Designing a nanobody against the molybdopterin synthase sulfur carrier subunit

Target, the molybdopterin synthase sulfur carrier subunit of a Gammaproteobacteria bacterium: MRIKVCYFARLREKLGISDEIIDLPDNCGNISSVRAVLQKRDEIWQQAFASDQSVLSALNHEMVTSDHQLEAGDELAFFPPVTGG

Starting nanobody: QVQLQESGGGLVQAGGSLRLSCAASGRTSSILDLGWFRQAPGKEREFVATVDWPSDFAVYADFVKGRFTLSRDNAKNMVYLQMNSLKPEDTAVYYCGADADDDGVSADPGYSYWGQGTQVTVSS

Co-folded model of the target and the binder:
Amino acid sequence: MRIKVCYFARLREKLGISDEIIDLPDNCGNISSVRAVLQKRDEIWQQAFASDQSVLSALNHEMVTSDHQLEAGDELAFFPPVTGG
Amino acid sequence: QVQLQESGGGLVQAGGSLRLSCAASGRTSSILDLGWFRQAPGKEREFVATVDWPSDFAVYADFVKGRFTLSRDNAKNMVYLQMNSLKPEDTAVYYCGADADDDGVSADPGYSYWGQGTQVTVSS
Repeated sequence: MRIKVCYFARLREKLGISDEIIDLPDNCGNISSVRAVLQKRDEIWQQAFASDQSVLSALNHEMVTSDHQLEAGDELAFFPPVTGG
Repeated sequence: QVQLQESGGGLVQAGGSLRLSCAASGRTSSILDLGWFRQAPGKEREFVATVDWPSDFAVYADFVKGRFTLSRDNAKNMVYLQMNSLKPEDTAVYYCGADADDDGVSADPGYSYWGQGTQVTVSS
């Protein structure tokens, strides 16, 4: 299954990439699985998506606070915390 | 440094529309993303929408349900929030906020620049 993944703001700057297409195995079809795949790339990616970084997710332009199943053609965005408080 | 100023708030009937504006000035080329937040009396400030500056990709809070649209006029350094189908629950002070690349000055997560706020009141 193919998913477009976008990276916002300071996360984009840290990773050096604004977007990409990821081809996921059929058994890795949720947001948490995508995060796990991304964290395995190298040290920069592992640190960026570490649990203490509070990276947020949006699915098809809508912020999501819980894990979601993905469908082919979905747009998944990751972005840093958007509040100061 | 980035300065933000909101406008466009006011009193509107339920089901009505308002367009909020955020004028950005100063070092606007350093903006990474810019968003809208709201705070009702006795509640915490909550996220409404944000746009990634280079990609122009917008993200909305789930309560928006397609009622609000974020747009930009890059020539004027303006960001708009078009609010349709307004409900009394949308009554709040709306804030424009931004994060910017200040040569690595800020290490804190979240937004560093804020406007003064604009009041939106939706009557039944």

The site combined a largely hydrophobic surface (target F8, A9, M63, F79 and V82), a charged helix (target R10, R12 and E13) and a loop around target H61. The binder's CDR2 covered the area around F8, its framework reached M63 and V82 and paired with the loop backbone, and CDR1 and CDR3 met the helix. Residues are numbered sequentially along each chain, not by an antibody scheme.

All structures were predicted, and every judgment of binding was computed from them rather than measured. Each design was made from and compared with the template, the best sequence up to that point, initially the starting nanobody.

1. D52E/P109F made the nanobody far less likely to bind, by the model. Binder D52 had rested against target F8, hydrogen-bonded to the A9 backbone and formed a salt bridge with R12, while binder P109 only grazed target P81 and T83. The mutant could not be placed reliably, so its contacts were unknown. Glutamate keeps the charge but reaches farther, which may have spoiled the fit, though the bulkier F109 could also have been responsible.

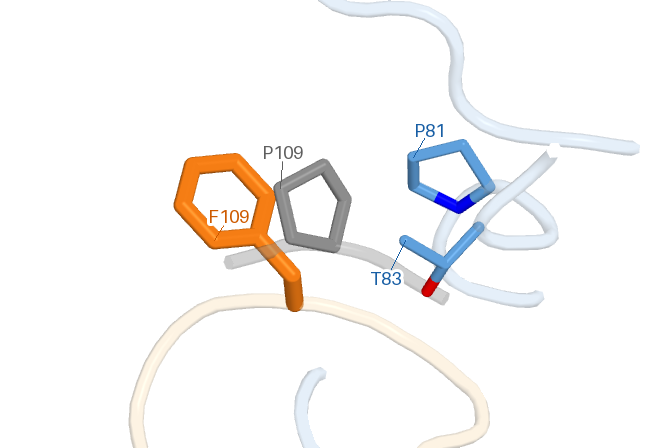
P109F beside target P81 and T83, with the old side chain gray, the new one orange and target residues blue. Only one of the repeated predictions is pictured each time, with dashes for its possible hydrogen bonds; only those that persist from model to model count as bonds in the text.

2. With L32Y/F57P/Y111W, predicted binding became much less likely. Binder L32 had lain against target A9, R10 and E13, binder F57 against target F8, H61 and E75, and binder Y111 against target V82. No dependable complex emerged. Losing an aromatic ring and enlarging the other side chains were both plausible causes.

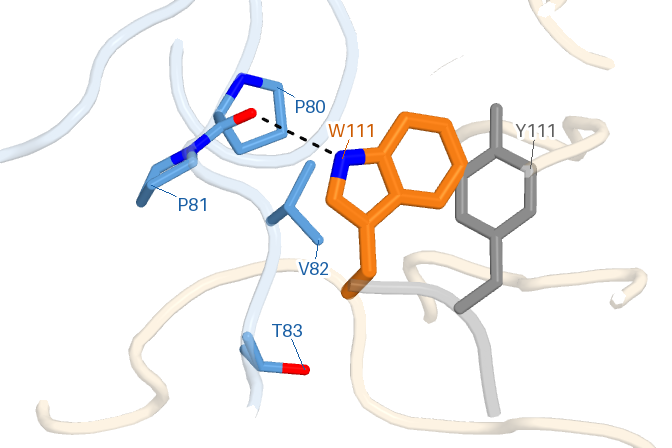
Y111W with target P80, P81, V82 and T83.

3. D52F/A58P was more likely to bind, by the model, and became the template. Binder F52 gave up the aspartate's hydrogen bond and salt bridge and settled against target F8, A9 and F79. Binder P58 kept the backbone hydrogen bond to target H61 and added packing there, while binder D33 drew away from target A9. A nonpolar ring probably suited this aromatic patch, but the two mutations were not tested separately.

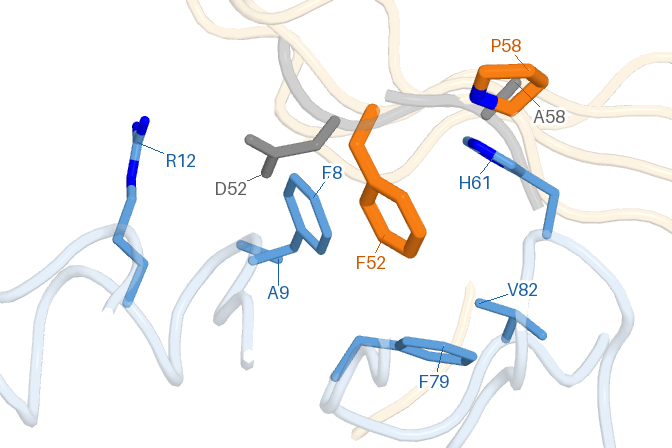
D52F/A58P among target F8, A9, R12, H61, F79 and V82.

4. F52M/V59F sharply lowered the modelled likelihood of binding. In the template, binder F52 and V59 both met target F79, and V59 also fitted against target A58 and M63. The mutant's position was uncertain. A phenyl ring may have been too large for the valine's space, and flexible methionine may have replaced the flat F52 poorly.

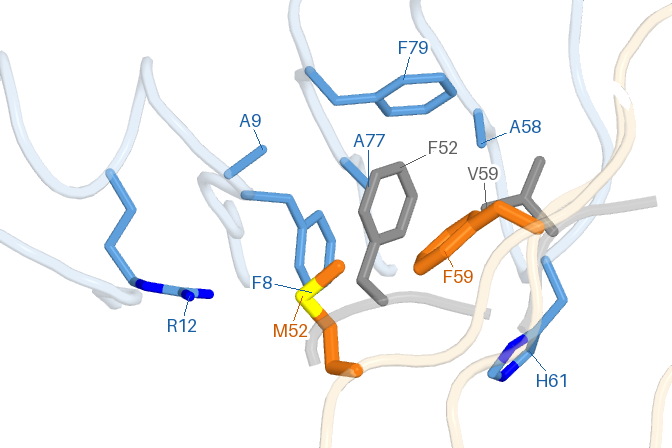
F52M/V59F with target F8, A9, R12, A58, H61, A77 and F79.

5. The model rated T50A/Y111F less likely to bind. Binder A50 lost the threonine's marginal contact with target V82. Binder F111 still met V82 but lacked the tyrosine's backbone hydrogen bond to target T83. Binder W53 gained target R12, but binder F52 lost target A9 and F79, and binder L32 lost target R10, suggesting that small truncations had shifted the wider interface.

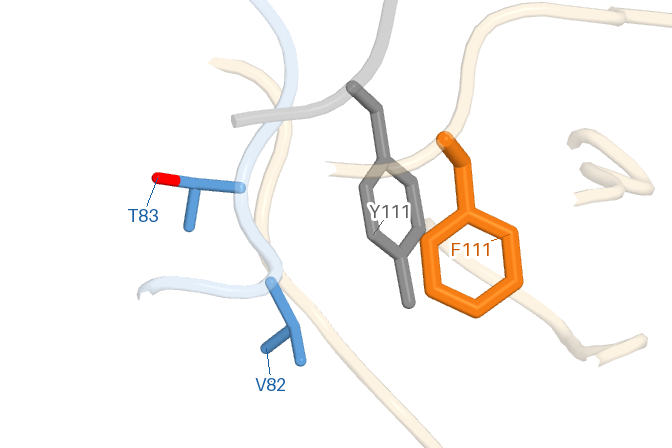
Y111F next to target V82 and T83.

6. L32E/P54N/P58L reduced the predicted chance of binding. Binder E32 traded the leucine's packing against target A9 and R10 for a place near target E13, where like charges probably repelled. Binder N54, like the proline, only skimmed target R12. Binder L58 kept the backbone bond to target H61 without the packing, and binder A100 lost its backbone bond to target R10.

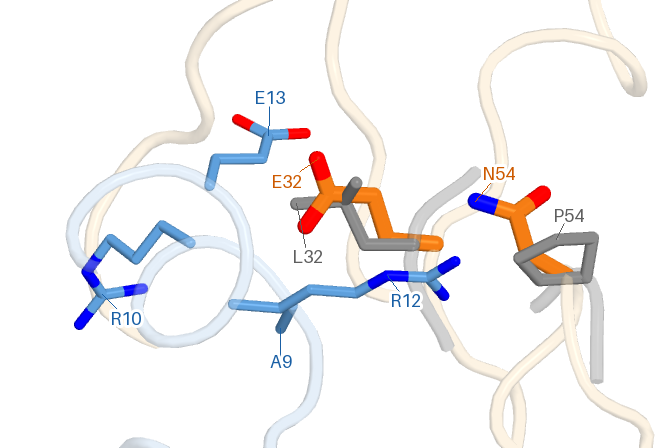
L32E/P54N near target A9, R10, R12 and E13.

7. D101H/Y111W was about as likely to bind as the template, by the model, and was not kept. Binder H101 replaced a like-charge approach to target E13 with a hydrogen bond. Binder W111 held target V82 but lost the backbone bond to T83. Binder W53 gained target R12, while binder L32 and D99 lost interactions with target R10, and binder F52 with target A9. Gains and losses may have cancelled.

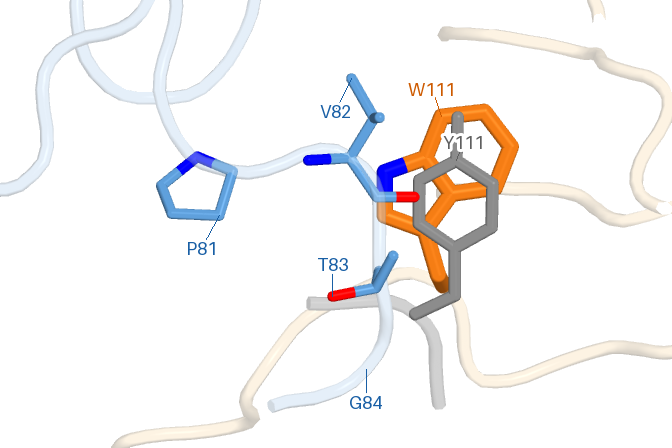
Y111W alongside target P81, V82, T83 and G84.

8. S55I/F57S left the design far less likely to bind in the model. Binder S55 had scarcely reached target F8, whereas binder F57 had spread across target F8, H61, E75 and A77. There was no trustworthy new structure, but a small serine could hardly cover the same surface, making F57S the likelier cause.

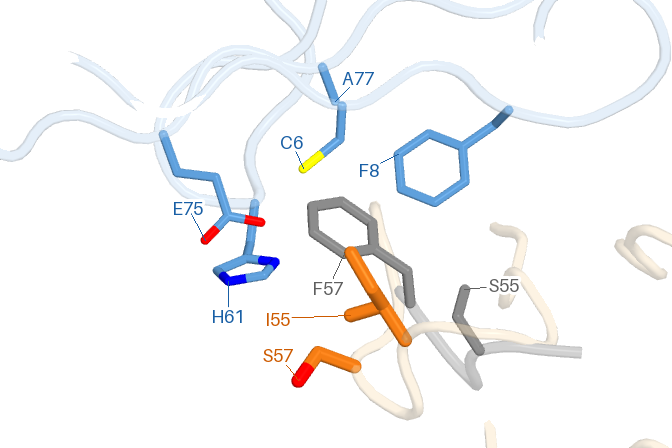
S55I/F57S with target C6, F8, H61, E75 and A77.

9. For D33Y/F52Y/D99E, the computed likelihood of binding fell steeply. Binder D33 had been at the edge of target A9, binder F52 on the aromatic patch, and binder D99 in a salt bridge with target R10. The model found no convincing arrangement. A buried hydroxyl at 52, extra bulk at 33 or a longer acid at 99 could each have interfered.

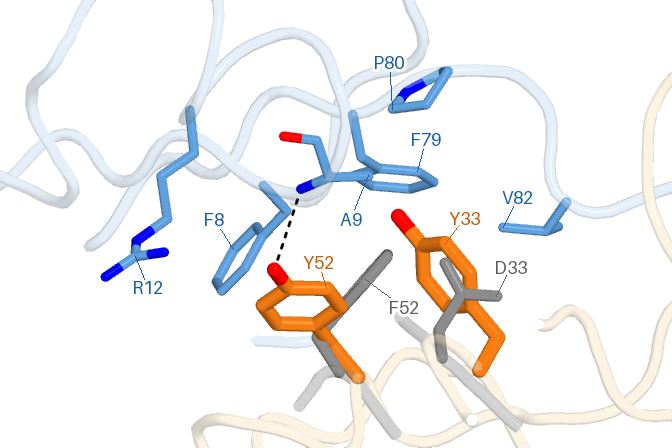
D33Y/F52Y among target F8, A9, R12, F79, P80 and V82.

10. T50Y/F57H was much less likely to bind, by the model. A large ring replaced binder T50, which had just brushed target V82, and a smaller, more polar one replaced binder F57 beside target F8 and H61. With no reliable placement, crowding at 50 and poorer packing at 57 remained conjectures.

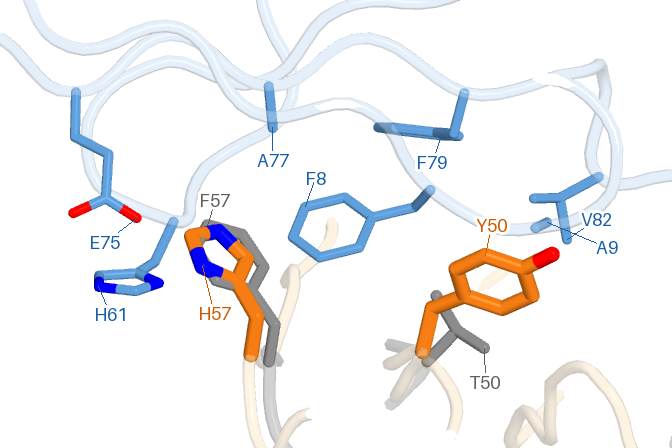
T50Y/F57H with target F8, A9, H61, E75, A77, F79 and V82.

11. G110E/Y111L left the predicted chance of binding essentially unchanged, and the template stayed. Binder position 110 remained peripheral, and binder L111 lost the tyrosine's hold on target V82 and T83. Binder D99 exchanged its salt bridge to target R10 for contact with V82 and a hydrogen bond to the T83 backbone, and binder D33 also reached V82. These contacts may have offset the losses, which included binder A100's bond to target R10.

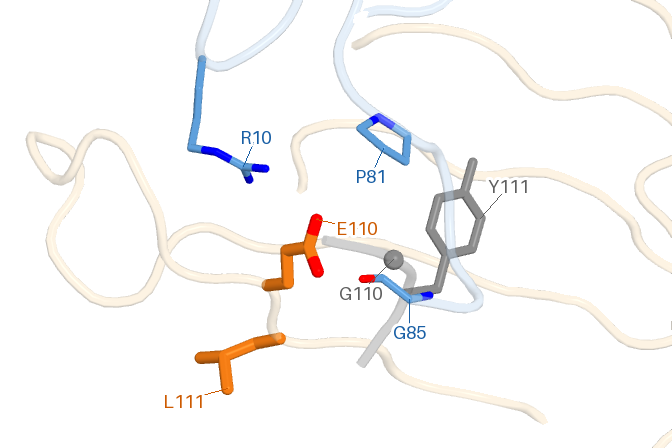
G110E/Y111L near target R10, P81 and G85, with the old binder laid onto the new pose.

12. L32P/S55L/D101N came out less likely to bind in the model. Binder P32 no longer held target A9 and R10, binder F52 lost target A9, and binder F57 lost target E75. Binder L55 gained target F8 and D19, and binder N101 removed the negative charge near target E13. These apparent gains seemingly could not repay the disturbed packing.

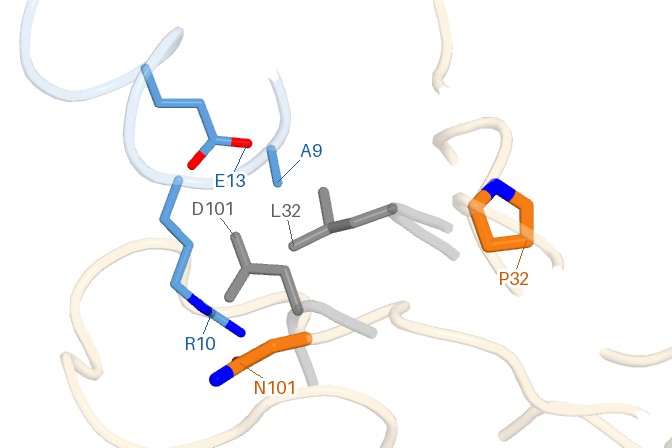
L32P/D101N beside target A9, R10 and E13.

13. F57Y/Y111L raised the modelled likelihood of binding, and both mutations entered the template. Binder Y57 preserved the ring's contacts with target F8, H61, E75 and A77, offering a hydroxyl to a partly polar surface. Binder L111 made no lasting contact, and binder D99 again gave up its salt bridge to target R10 and bonded to the T83 backbone. Binder W114 shifted from target G84 to T83. The even result of design 11, which shared Y111L, pointed toward F57Y without isolating it.

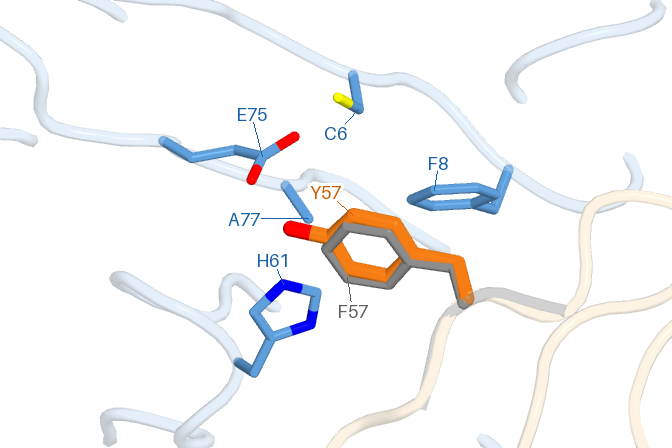
F57Y with target C6, F8, H61, E75 and A77.

14. T50W/P58S was predicted to be less likely to bind. Binder W50 reached target V82 and T83 more fully than threonine had, while binder S58 retained only the backbone bond to target H61. Binder L32 lost target A9, and binder D101 lost a salt bridge it had made with target R10 in this template. The large indole may have gained its contacts by displacing others.

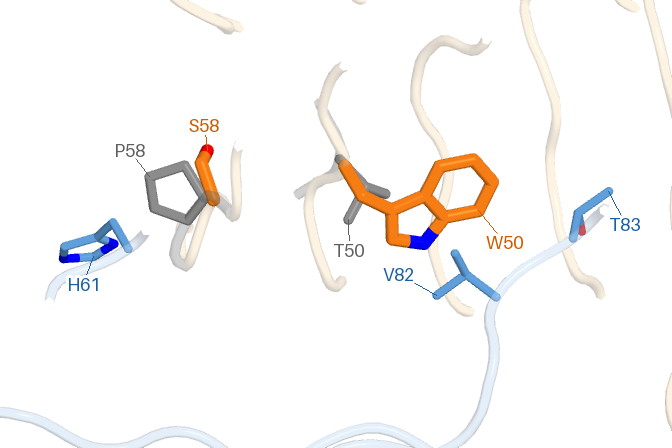
T50W/P58S near target H61, V82 and T83.

15. By the model, D99N/D101R/D108E was more likely to bind, and it became the template. Binder R101 formed a salt bridge with target E13, where the aspartate had paired with R10 but faced E13's like charge. Binder N99 stayed against target V82 and hydrogen-bonded to the backbone of P81 instead of T83. Binder S112 now met target V82 and hydrogen-bonded to T83, although binder F37, F47 and F52 lost some packing along this stretch. Binder E108 made no stable contact, so better charge matching and rearranged hydrogen bonds were the likelier explanations.

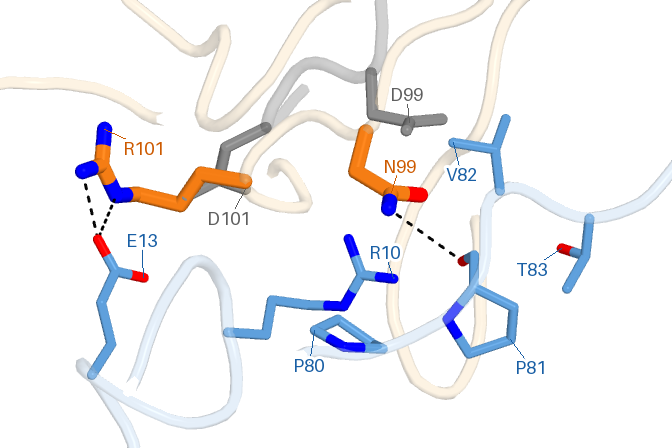
D99N/D101R among target R10, E13, P80, P81, V82 and T83.

16. L32F/F52S made binding far less likely, according to the model. Binder L32 had fitted against target A9 and R10, and binder F52 against target F8 and F79. The new complex was too uncertain to read. Serine probably left the aromatic patch uncovered, and phenylalanine may have crowded the start of the target helix.

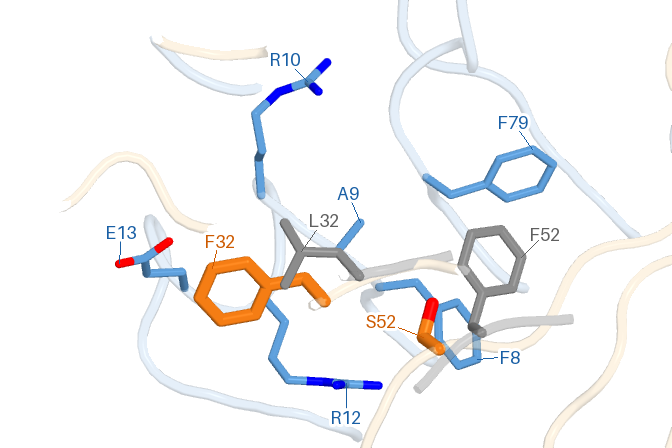
L32F/F52S with target F8, A9, R10, R12, E13 and F79.

17. P58T/L111Q made little difference to the computed likelihood of binding and was not carried forward. Binder T58 maintained the backbone bond to target H61 without the proline's packing. Binder Q111, replacing a leucine with no steady partner, only grazed target R10. Neither proline nor leucine appeared essential in this setting.

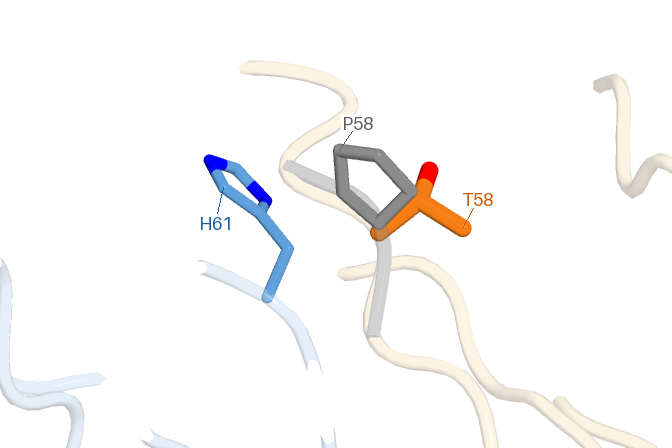
P58T beside target H61.

18. N99D/L111Y, which restored two starting residues, was less likely to bind, by the model. Binder D99 regained the salt bridge with target R10 at the expense of contacts with P81 and V82. Binder Y111 returned to target V82, and binder F37 and F47 gained packing nearby, but binder S112 lost its hold on target V82 and T83. The arrangement involving binder N99 and S112 seemed to be worth more than the recovered contacts.

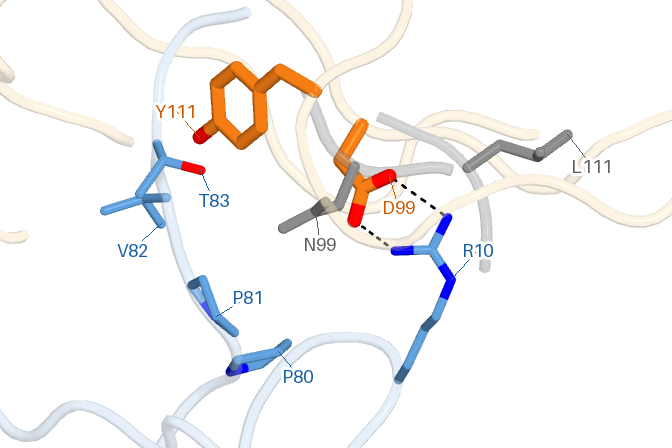
N99D/L111Y with target R10, P80, P81, V82 and T83.

The best overall was design 15, which carried D52F/F57Y/A58P/D99N/D101R/D108E/Y111L and was far more likely to bind than the starting nanobody, by the model.

Final nanobody: QVQLQESGGGLVQAGGSLRLSCAASGRTSSILDLGWFRQAPGKEREFVATVFWPSDYPVYADFVKGRFTLSRDNAKNMVYLQMNSLKPEDTAVYYCGANARDDGVSAEPGLSYWGQGTQVTVSS

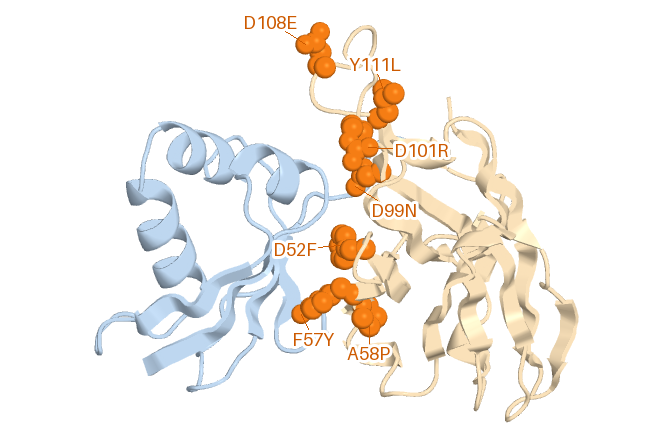
The whole final complex, with the target pale blue, the binder pale orange and side chains that differ from the start as orange spheres.

Against this target, the predictions favored an aromatic CDR2. Binder F52 covered target F8 and F79, while binder Y57 lay across target F8, H61, E75 and A77 and, in the final complex, hydrogen-bonded to E75. Modest aliphatic side chains completed the surface, with binder V59 against target A58, M63 and F79, and binder L32 against target A9 and R10. Binder positions 58 and 60 held the target's H61 loop through backbone bonds, with proline or threonine acceptable at 58.

In CDR3, the predictions favored a positive side chain at 101 facing target E13, and a neutral amide at 99 bonding to the target P81 backbone. Binder S112, helped by framework F37, R45 and W114, held the target's tail from V82 to G85, and binder position 111 did not need a ring.

The predictions disfavored designs that replaced binder L32 or T50, enlarged V59, put proline, serine or histidine at 57, or exchanged F52 for methionine, tyrosine or serine. Those mutations always came with others, so each warning is an inference. Across the series, an added contact or salt bridge was no assurance of better predicted binding when established contacts were lost elsewhere.